# Designing an antibody against a PemK/MazF family toxin

An isoleucine on a surface loop marks this site, with several antibody loops gathered around it and a patch of arginines and lysines alongside. The target is a type II toxin-antitoxin system PemK/MazF family toxin from Planctomycetota, and the binder is an antibody Fv.

Target sequence: MPSTTTCKTGDVVLVRFPFTDLTTHKRRPVLVVSPNEFSARHGDIVIVPLTSRAQGREFQLDKWREAGLINPTWLKALIATVAESLVEKRLGSLHPKDEGKVASVLGTLIEAKFIG

Starting design: VH: QVQLVESGGGSVQPGRSLRLSCEASGFSISGYDMHWVRQPPGKGLEWVSSINMYGDVTAYADSVKGRFTISRDNARNSLYLQMNSLRLEDTAFYYCAKLNLYYSPSGRARDYWGQGTLVTVSS VL: QSVLTQPPSASGTPGQRVTISCSGSSSDFEDYLIYWYQQLPGTAPKLLIYRNNNRPSGVPDRFSGSRSGTSASLAISGLRSEDEADYYCAALDEYDIYDLVFGTGTKVTVL

This is the structural model for those sequences.
Amino acid sequence: MPSTTTCKTGDVVLVRFPFTDLTTHKRRPVLVVSPNEFSARHGDIVIVPLTSRAQGREFQLDKWREAGLINPTWLKALIATVAESLVEKRLGSLHPKDEGKVASVLGTLIEAKFIG
Amino acid sequence: QVQLVESGGGSVQPGRSLRLSCEASGFSISGYDMHWVRQPPGKGLEWVSSINMYGDVTAYADSVKGRFTISRDNARNSLYLQMNSLRLEDTAFYYCAKLNLYYSPSGRARDYWGQGTLVTVSS
Amino acid sequence: QSVLTQPPSASGTPGQRVTISCSGSSSDFEDYLIYWYQQLPGTAPKLLIYRNNNRPSGVPDRFSGSRSGTSASLAISGLRSEDEADYYCAALDEYDIYDLVFGTGTKVTVL
Repeated sequence: MPSTTTCKTGDVVLVRFPFTDLTTHKRRPVLVVSPNEFSARHGDIVIVPLTSRAQGREFQLDKWREAGLINPTWLKALIATVAESLVEKRLGSLHPKDEGKVASVLGTLIEAKFIG
Repeated sequence: QVQLVESGGGSVQPGRSLRLSCEASGFSISGYDMHWVRQPPGKGLEWVSSINMYGDVTAYADSVKGRFTISRDNARNSLYLQMNSLRLEDTAFYYCAKLNLYYSPSGRARDYWGQGTLVTVSS
Repeated sequence: QSVLTQPPSASGTPGQRVTISCSGSSSDFEDYLIYWYQQLPGTAPKLLIYRNNNRPSGVPDRFSGSRSGTSASLAISGLRSEDEADYYCAALDEYDIYDLVFGTGTKVTVL
């Protein structure tokens, strides 16, 4: 049975999210920001969580509907590594017009001198 | 005027296949997710399948996974449902729909439904 | 698939208020978005209420949606003979837009 969901950079996916609400069955949308090569070698993905709870405007996706979401959606200023096996389904992909916002958010989390 | 027209329904024996088509007019499907919803005669509505505006994300009800395949052709303004390994419980009217599921501050978004095409699976 | 329970029928006389409940069996229900559909005899469904309590343009304001805990309600005030139809709720996880669940349906009769 092909049970492995293959994630690509820029995918918007649902994960069983153990981080903040371990006692629920809720699935949460996240953005995959890791390179495809990382996932292939490690069985893990690096993600930025998404939320329908308002954040600052600089975190709001302009094209959330096109990415497979039904609510206005914000990036959380958070980065995590999770096992690819936690991905339940793909909702869509980040729209190219929002790539600059993602880059900006990641830039607030990671000092430029640590990026090669 | 906006219209969705389903076709391809009919009577078949269990284990056989049918392909449903849905042609849209009066609007373009290319900007919208599209859906199949079915209704057994005299019974309630059941979601069957959805496909995103780009055609690269699909979803299926558990009862049809592995047997049904949704697809779209935006250039022909059409939606399809390939139904394989049909079972008695697949007997239903099948509706093509553009559902209004999204946040919409204007309130102007509307759903569109076809009139349905009947699929009967019987021995 | 999950099932949302509705009463099989409801009735009223013209001018009365009729309410239709929609209940889920799990605590997750309170996090779902609720939709209501009207289906007139021999026709396709039509959206009446989206995302709990919003009316699309063109739906009369005598239709209203609400929810509390594990239940949602559609109210029809000022009941009219043209409201005689089947009514379905549907529920959707706000993050899983492709897993739509319909209720069992309620037949409304105008006496």

Every structure here, and every gain, loss or tie, is a computed estimate rather than a measurement. Binder residues carry VH or VL, and residues without a chain label are the target's. Numbering runs sequentially along each chain. Each design is made from, and compared with, the best so far, called the parent.

## Design 1

Q: VL I97, in CDR-L3, rests against target G68 and I70. Would VL I97P be preferred over the parent?

A: Yes, it is predicted to bind better and becomes the parent. Proline keeps the I70 contact, while neighboring VL Y98 now meets L91 and hydrogen-bonds to its backbone. The backbone of VL E94 also bonds to N71. Proline's rigid ring may hold the loop in a shape that positions its neighbors well.

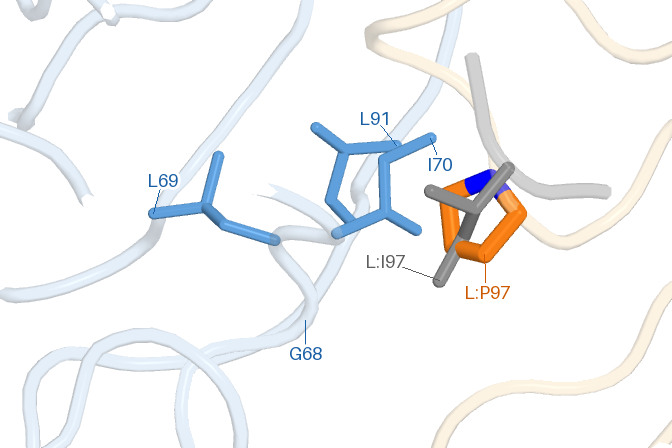
VL I97P beside G68, L69, I70 and L91, with the old side chain gray, the new one orange and target residues blue. Dashes in these pictures mark polar contacts in a single prediction; the text goes by what most predictions agree on, which may be fewer bonds.

## Design 2

Q: The backbone of VH G31 bonds to R65, VL D31 pairs with K26, and VL Y95 contacts R28, P29 and S52. VL D96 touches L14 and forms salt bridges with R27 and K89. What is the effect of combining VH G31I, VL D31W, VL Y95K and VL D96W?

A: Strongly negative in the prediction, and the parent stays. No reliable pose emerges. Removing acids and adding lysine plausibly suits this basic patch poorly, but no single change can be blamed.

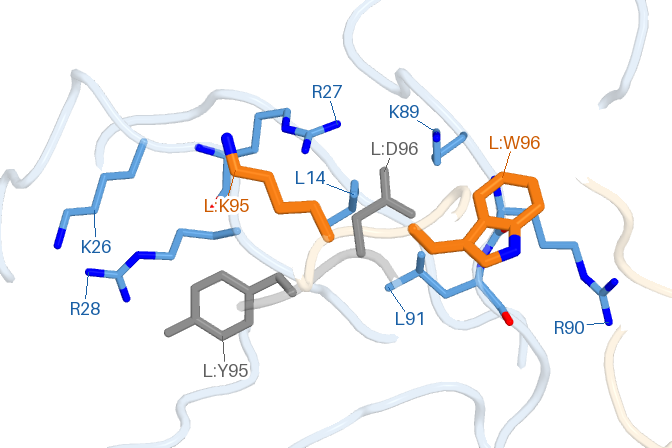
VL D96W and VL Y95K, overlaid on the parent's pose, near target L14, R27, R28 and K89.

## Design 3

Q: If we introduce VL D96W alone, replacing the aspartate that pairs with R27 and K89, should we expect improvement?

A: No, expect a decline. Tryptophan lies against L14, K89 and L91, but the salt bridges disappear, as do hydrogen bonds elsewhere to I70 and N71. The added nonpolar contact apparently cannot repay these losses.

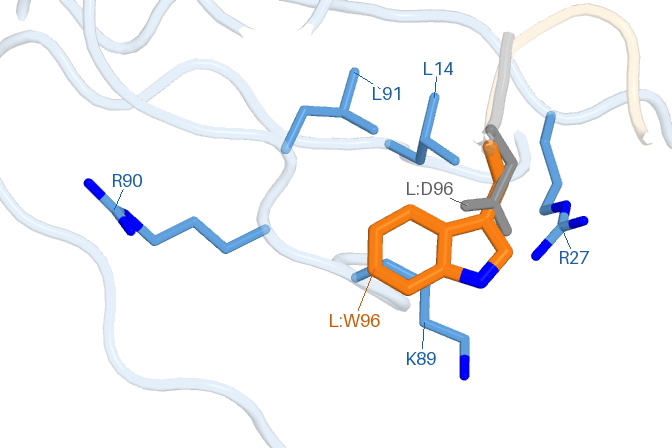
VL D96W among target L14, R27, K89, R90 and L91.

## Design 4

Q: VH G31, in CDR-H1, hydrogen-bonds to R65 through its backbone. Would VH G31N engage the target better than the parent?

A: No, neither is predicted to bind better, so glycine stays. Asparagine makes the same backbone bond, and its side chain seems to add nothing.

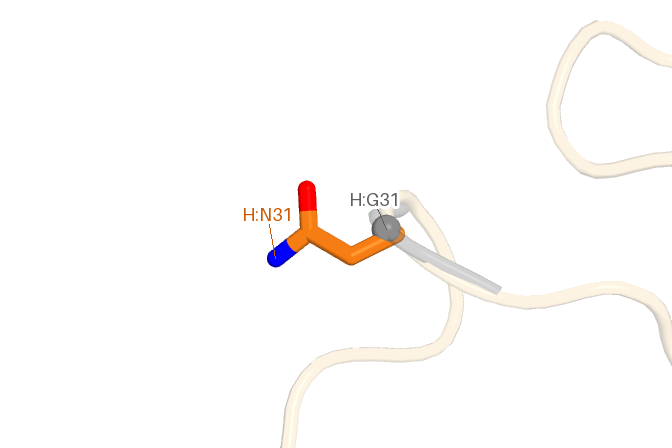
VH G31N, with no target residue near enough to draw.

## Design 5

Q: VL D96 sits against L14 and offers its charge to R27 and K89. What does VL D96A do to binding?

A: Negative, by prediction. Alanine retains only contact with K89. VL D99 picks up a salt bridge to that lysine, but VL D31 loses its own to K26. Since small and large nonpolar replacements each fall short, lost polarity is a likelier cause than size.

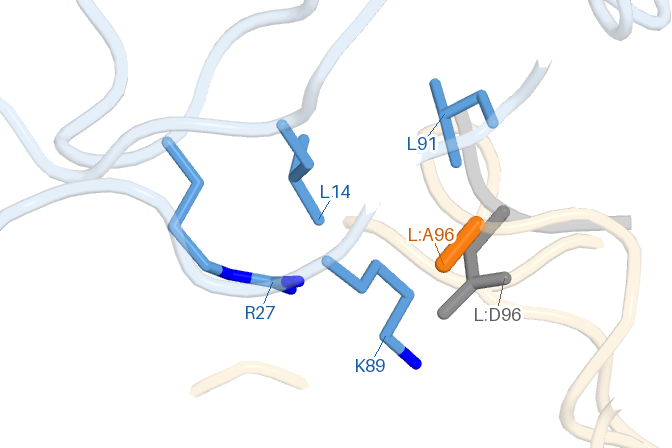
VL D96A with target L14, R27, K89 and L91.

## Design 6

Q: VH M53 touches E66, VH D56 pairs with R90, VL R51 bonds to I70 and N71, and the VL E94 backbone bonds to N71. Should we expect improvement from VH M53I, VH D56P, VL R51E and VL E94M together?

A: No, expect a steep decline. The complex cannot be modelled with confidence. Losing the acid facing R90 and reversing a charge beside N71 could each hurt, though their effects are not separated.

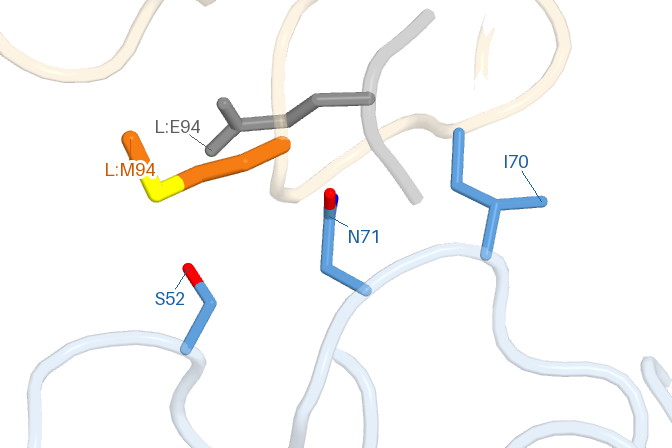
VL E94M near target S52, I70 and N71.

## Design 7

Q: VL D31, in CDR-L1, forms a salt bridge with K26. Would the longer acid of VL D31E be preferred?

A: No, predicted binding is about equal, and the parent stays. Glutamate finds no lasting contact with the target, which suggests that the K26 bridge contributes little.

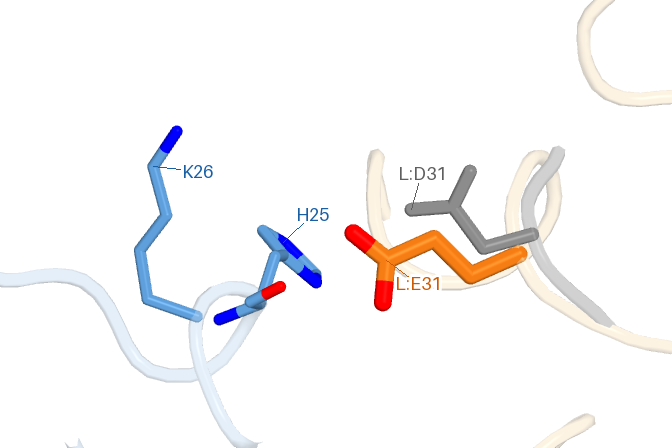
VL D31E beside target H25 and K26.

## Design 8

Q: VH V57 grazes R90, L91 and G92, VL D31 pairs with K26, VL D96 pairs with R27 and K89, and VL P97 rests on I70. How does combining VH V57M, VL D31E, VL D96Y and VL P97L affect binding?

A: The predicted effect is sharply negative, with no trustworthy pose to inspect. Designs 1, 3 and 5 point toward the loss of CDR-L3's proline and acid, but that remains an inference.

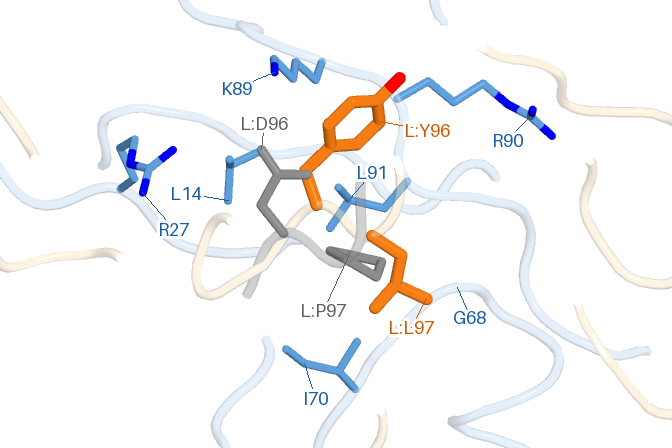
VL D96Y and VL P97L near target L14, R27, I70 and K89.

## Design 9

Q: VH D56 pairs with R90, and VL D93 with R27. In CDR-H3, VH Y102 lies against R65, L69 and I70, while VH Y103 touches W64 and P72 and bonds backbone to backbone with I70. Should VH D56E, VH Y102H, VH Y103L and VL D93Y improve the binder?

A: No, expect no meaningful change, and none is kept. Glutamate preserves the R90 bridge, and leucine preserves the contacts of VH Y103. Histidine bonds to the L69 backbone, and the new tyrosine to R28 and the R27 backbone. VL D96 loses its R27 bridge, so gains and losses may cancel.

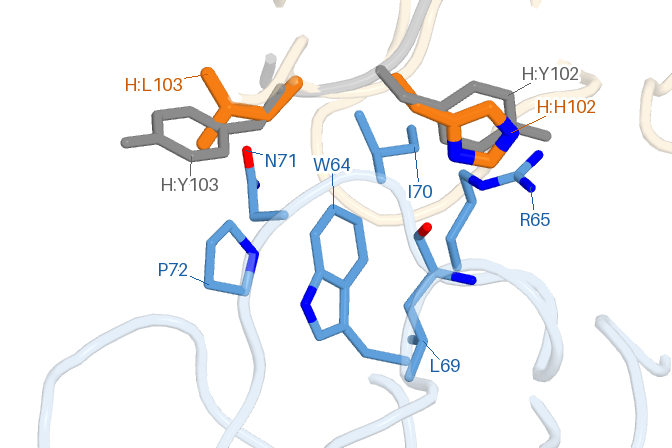
VH Y102H and VH Y103L with target W64, R65, L69, I70 and P72.

## Design 10

Q: VL D28, in CDR-L1, only brushes H25. Would the charge reversal VL D28K be favored over the parent?

A: No, the prediction favors neither. Lysine makes no stable target contact, so this position is probably too peripheral for its charge to matter.

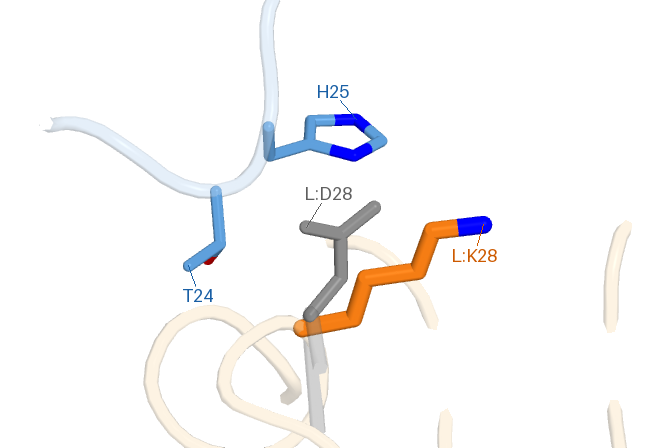
VL D28K near target T24 and H25.

## Design 11

Q: VH Y54, in CDR-H2, leans on E66. What is the effect of VH Y54H?

A: Neutral, as computed, so tyrosine stays. Histidine exchanges that packing for a hydrogen bond to the E66 backbone, apparently an even trade.

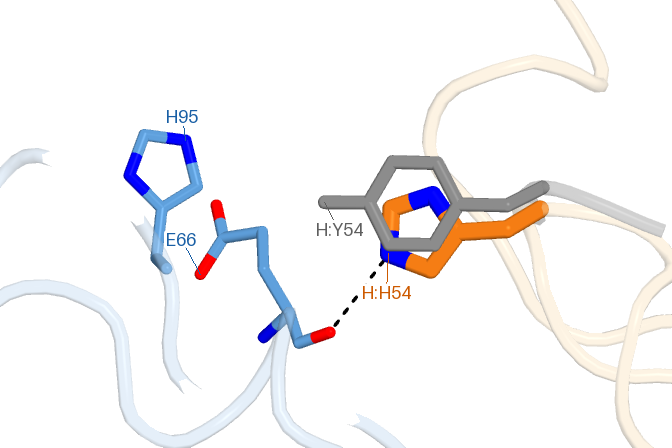
VH Y54H beside target E66 and H95.

## Design 12

Q: VH M53 touches E66, VH D56 pairs with R90, VH Y103 contacts W64, I70 and P72, and VL E94 bonds to N71. If we introduce VH M53T, VH D56S, VH Y103P and VL E94Q, should binding improve?

A: No, expect a large decline. The binder has no dependable placement. Proline lacks an amide hydrogen and could disrupt the backbone pairing with I70, while serine cannot form a salt bridge with R90. Neither explanation is tested alone.

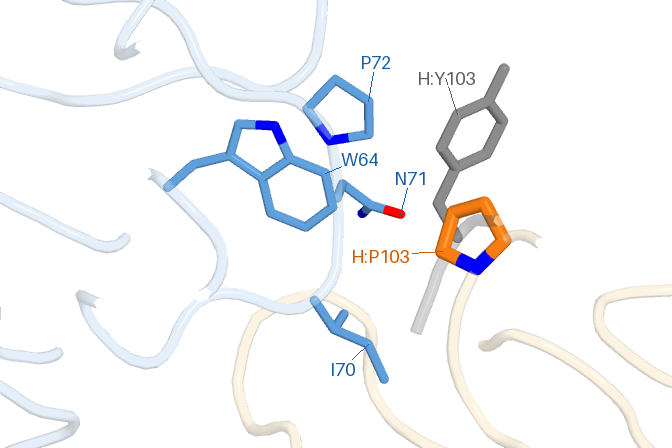
VH Y103P with target W64, I70, N71 and P72.

## Design 13

Q: VL E94, in CDR-L3, reaches N71 through its backbone. Would VL E94K be preferred for engaging the target?

A: Yes, it is predicted to bind better and becomes the parent. Lysine only skims I70 and N71. VH Y102 gains contact with G68, while VL R51 loses its bond to I70. These contacts do not clearly explain the gain.

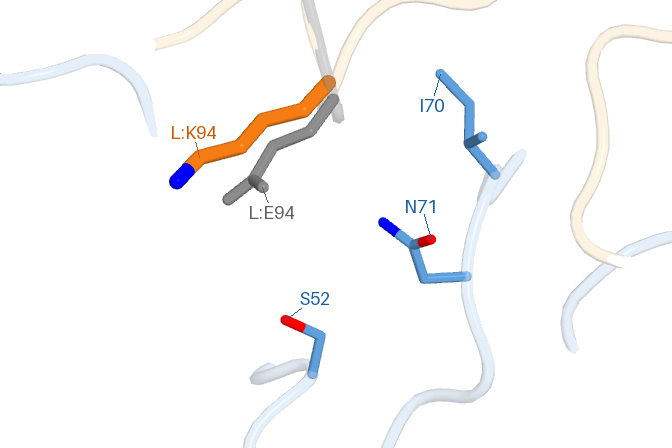
VL E94K near target S52, I70 and N71.

## Design 14

Q: VL D93, also in CDR-L3, forms a salt bridge with R27. What is the effect of VL D93E?

A: Neutral in the prediction, so aspartate stays. Glutamate keeps the bridge, and VL L33 and VL R51 gain contacts with I70 to no evident benefit. The flexible arginine probably accommodates either acid.

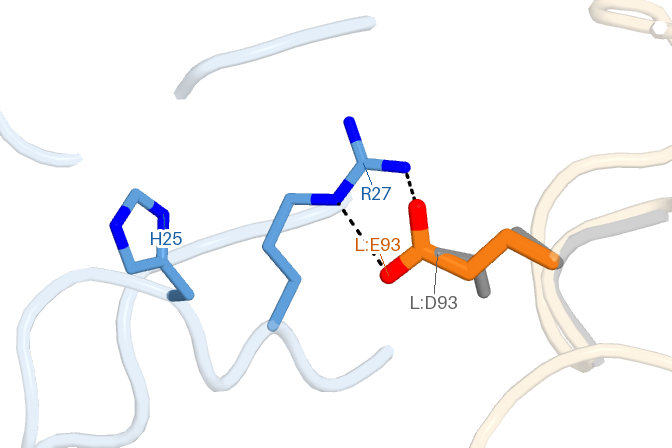
VL D93E beside target H25 and R27.

## Design 15

Q: VH D33 has no lasting target contact, and VH Y102 lies against R65, G68, L69 and I70. VL L33 grazes I70, and VL D96 pairs with R27 and K89. Should we expect improvement from VH D33V, VH Y102Q, VL L33I and VL D96N?

A: Yes, improvement is expected, and all these changes enter the parent. VH Q102 touches R65 and hydrogen-bonds to the backbones of R65 and L69. VH V33 and VL I33 make no steady contact. VL N96 rests on K89 without salt bridges, VL D31 switches from K26 to R27, and VL D93 comes near the like-charged E88.

Glutamine's amide may suit the loop's exposed backbone, and the new partner for R27 may soften the loss of VL D96. No change is isolated, so the credit belongs to the set.

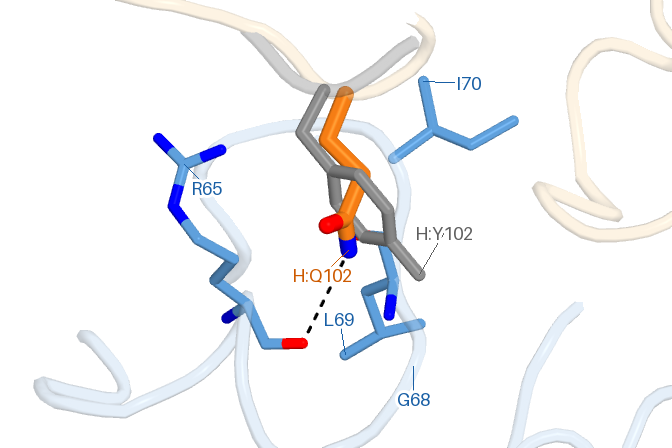
VH Y102Q with target R65, G68, L69 and I70.

## Design 16

Q: VH V57, in CDR-H2, just reaches R90, L91 and G92. Would VH V57I be preferred over the parent?

A: No, their modelled binding is similar, and valine stays. Isoleucine fits more closely against R90 and L91, but other contacts go, including the backbone bond between VH D56 and R90. Those losses may offset the extra packing.

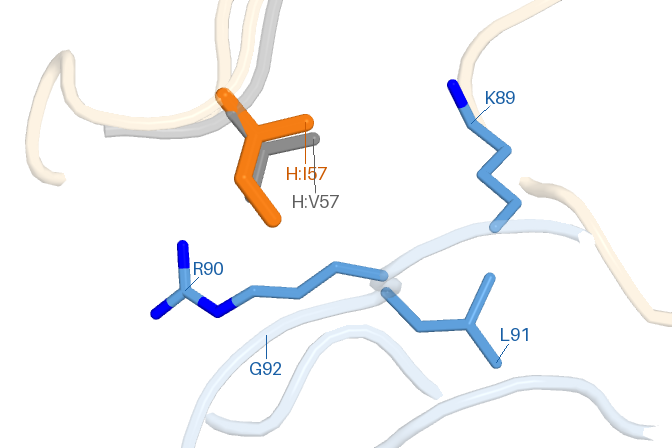
VH V57I alongside target K89, R90, L91 and G92.

## Design 17

Q: VL K94 makes only glancing contact with I70. What is the effect of VL K94L on binding?

A: Strongly negative, by prediction, so lysine stays. Leucine brushes I70 and N71, VL Y95 loses its bond to the R27 backbone, and VH T58 gains one to K89. A nonpolar residue here may unsettle CDR-L3, though these modest shifts hardly explain so large a drop.

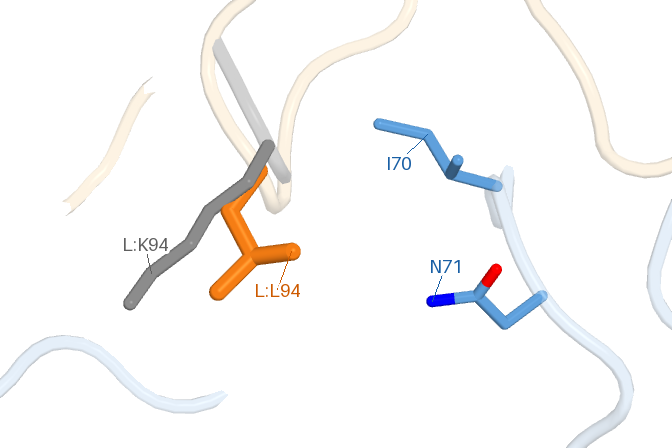
VL K94L near target I70 and N71.

## The final design

Design 15 is the best overall and is predicted to bind far better than the start. It carries VH D33V, VH Y102Q, VL L33I, VL E94K, VL D96N and VL I97P, and its interface is modelled with confidence.

Final sequence: VH: QVQLVESGGGSVQPGRSLRLSCEASGFSISGYVMHWVRQPPGKGLEWVSSINMYGDVTAYADSVKGRFTISRDNARNSLYLQMNSLRLEDTAFYYCAKLNLQYSPSGRARDYWGQGTLVTVSS VL: QSVLTQPPSASGTPGQRVTISCSGSSSDFEDYIIYWYQQLPGTAPKLLIYRNNNRPSGVPDRFSGSRSGTSASLAISGLRSEDEADYYCAALDKYNPYDLVFGTGTKVTVL

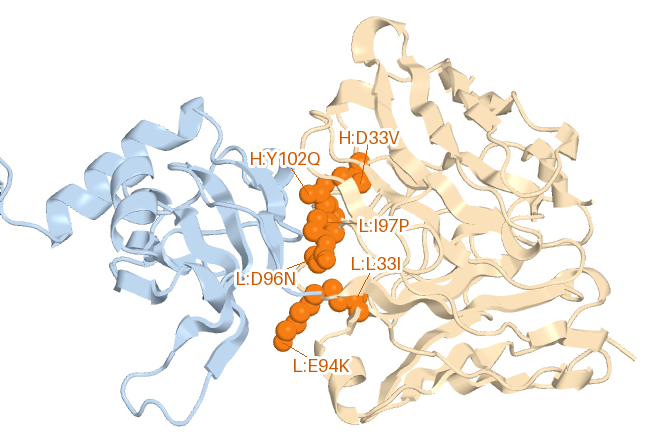
The whole final complex, with the target pale blue, the binder pale orange and side chains that differ from the start as orange spheres.

## What this target wants from a binder

Along the target's stretch from W64 to P72, the predictions favor backbone hydrogen bonds backed by nonpolar packing. VH Y103 pairs with the I70 backbone and covers W64 and P72, contacts that leucine can also make. VH Q102 supplies an amide to the backbone, though its support comes from a combined change. VL L92 and VL P97 meet I70, VL R51 bonds to N71, and VH M53 and VH Y54 rest on E66.

At the basic patch, the favored design places acids at VH 56 for R90 and at VL 31 and VL 93 for R27. VL Y95 covers L14, R27 and P29, and VL Y98 meets L91. VL 96 appears to want a small polar side chain: aspartate, or asparagine alongside the other changes of design 15.

The clearest single preferences are proline over isoleucine at VL 97 and lysine over glutamate or leucine at VL 94, so the basic patch does not call for acid at every nearby position. The predictions argue against leucine at VL 94, nonpolar residues at VL 96, and combinations that strip several charged contacts or put proline at VH 56 or VH 103.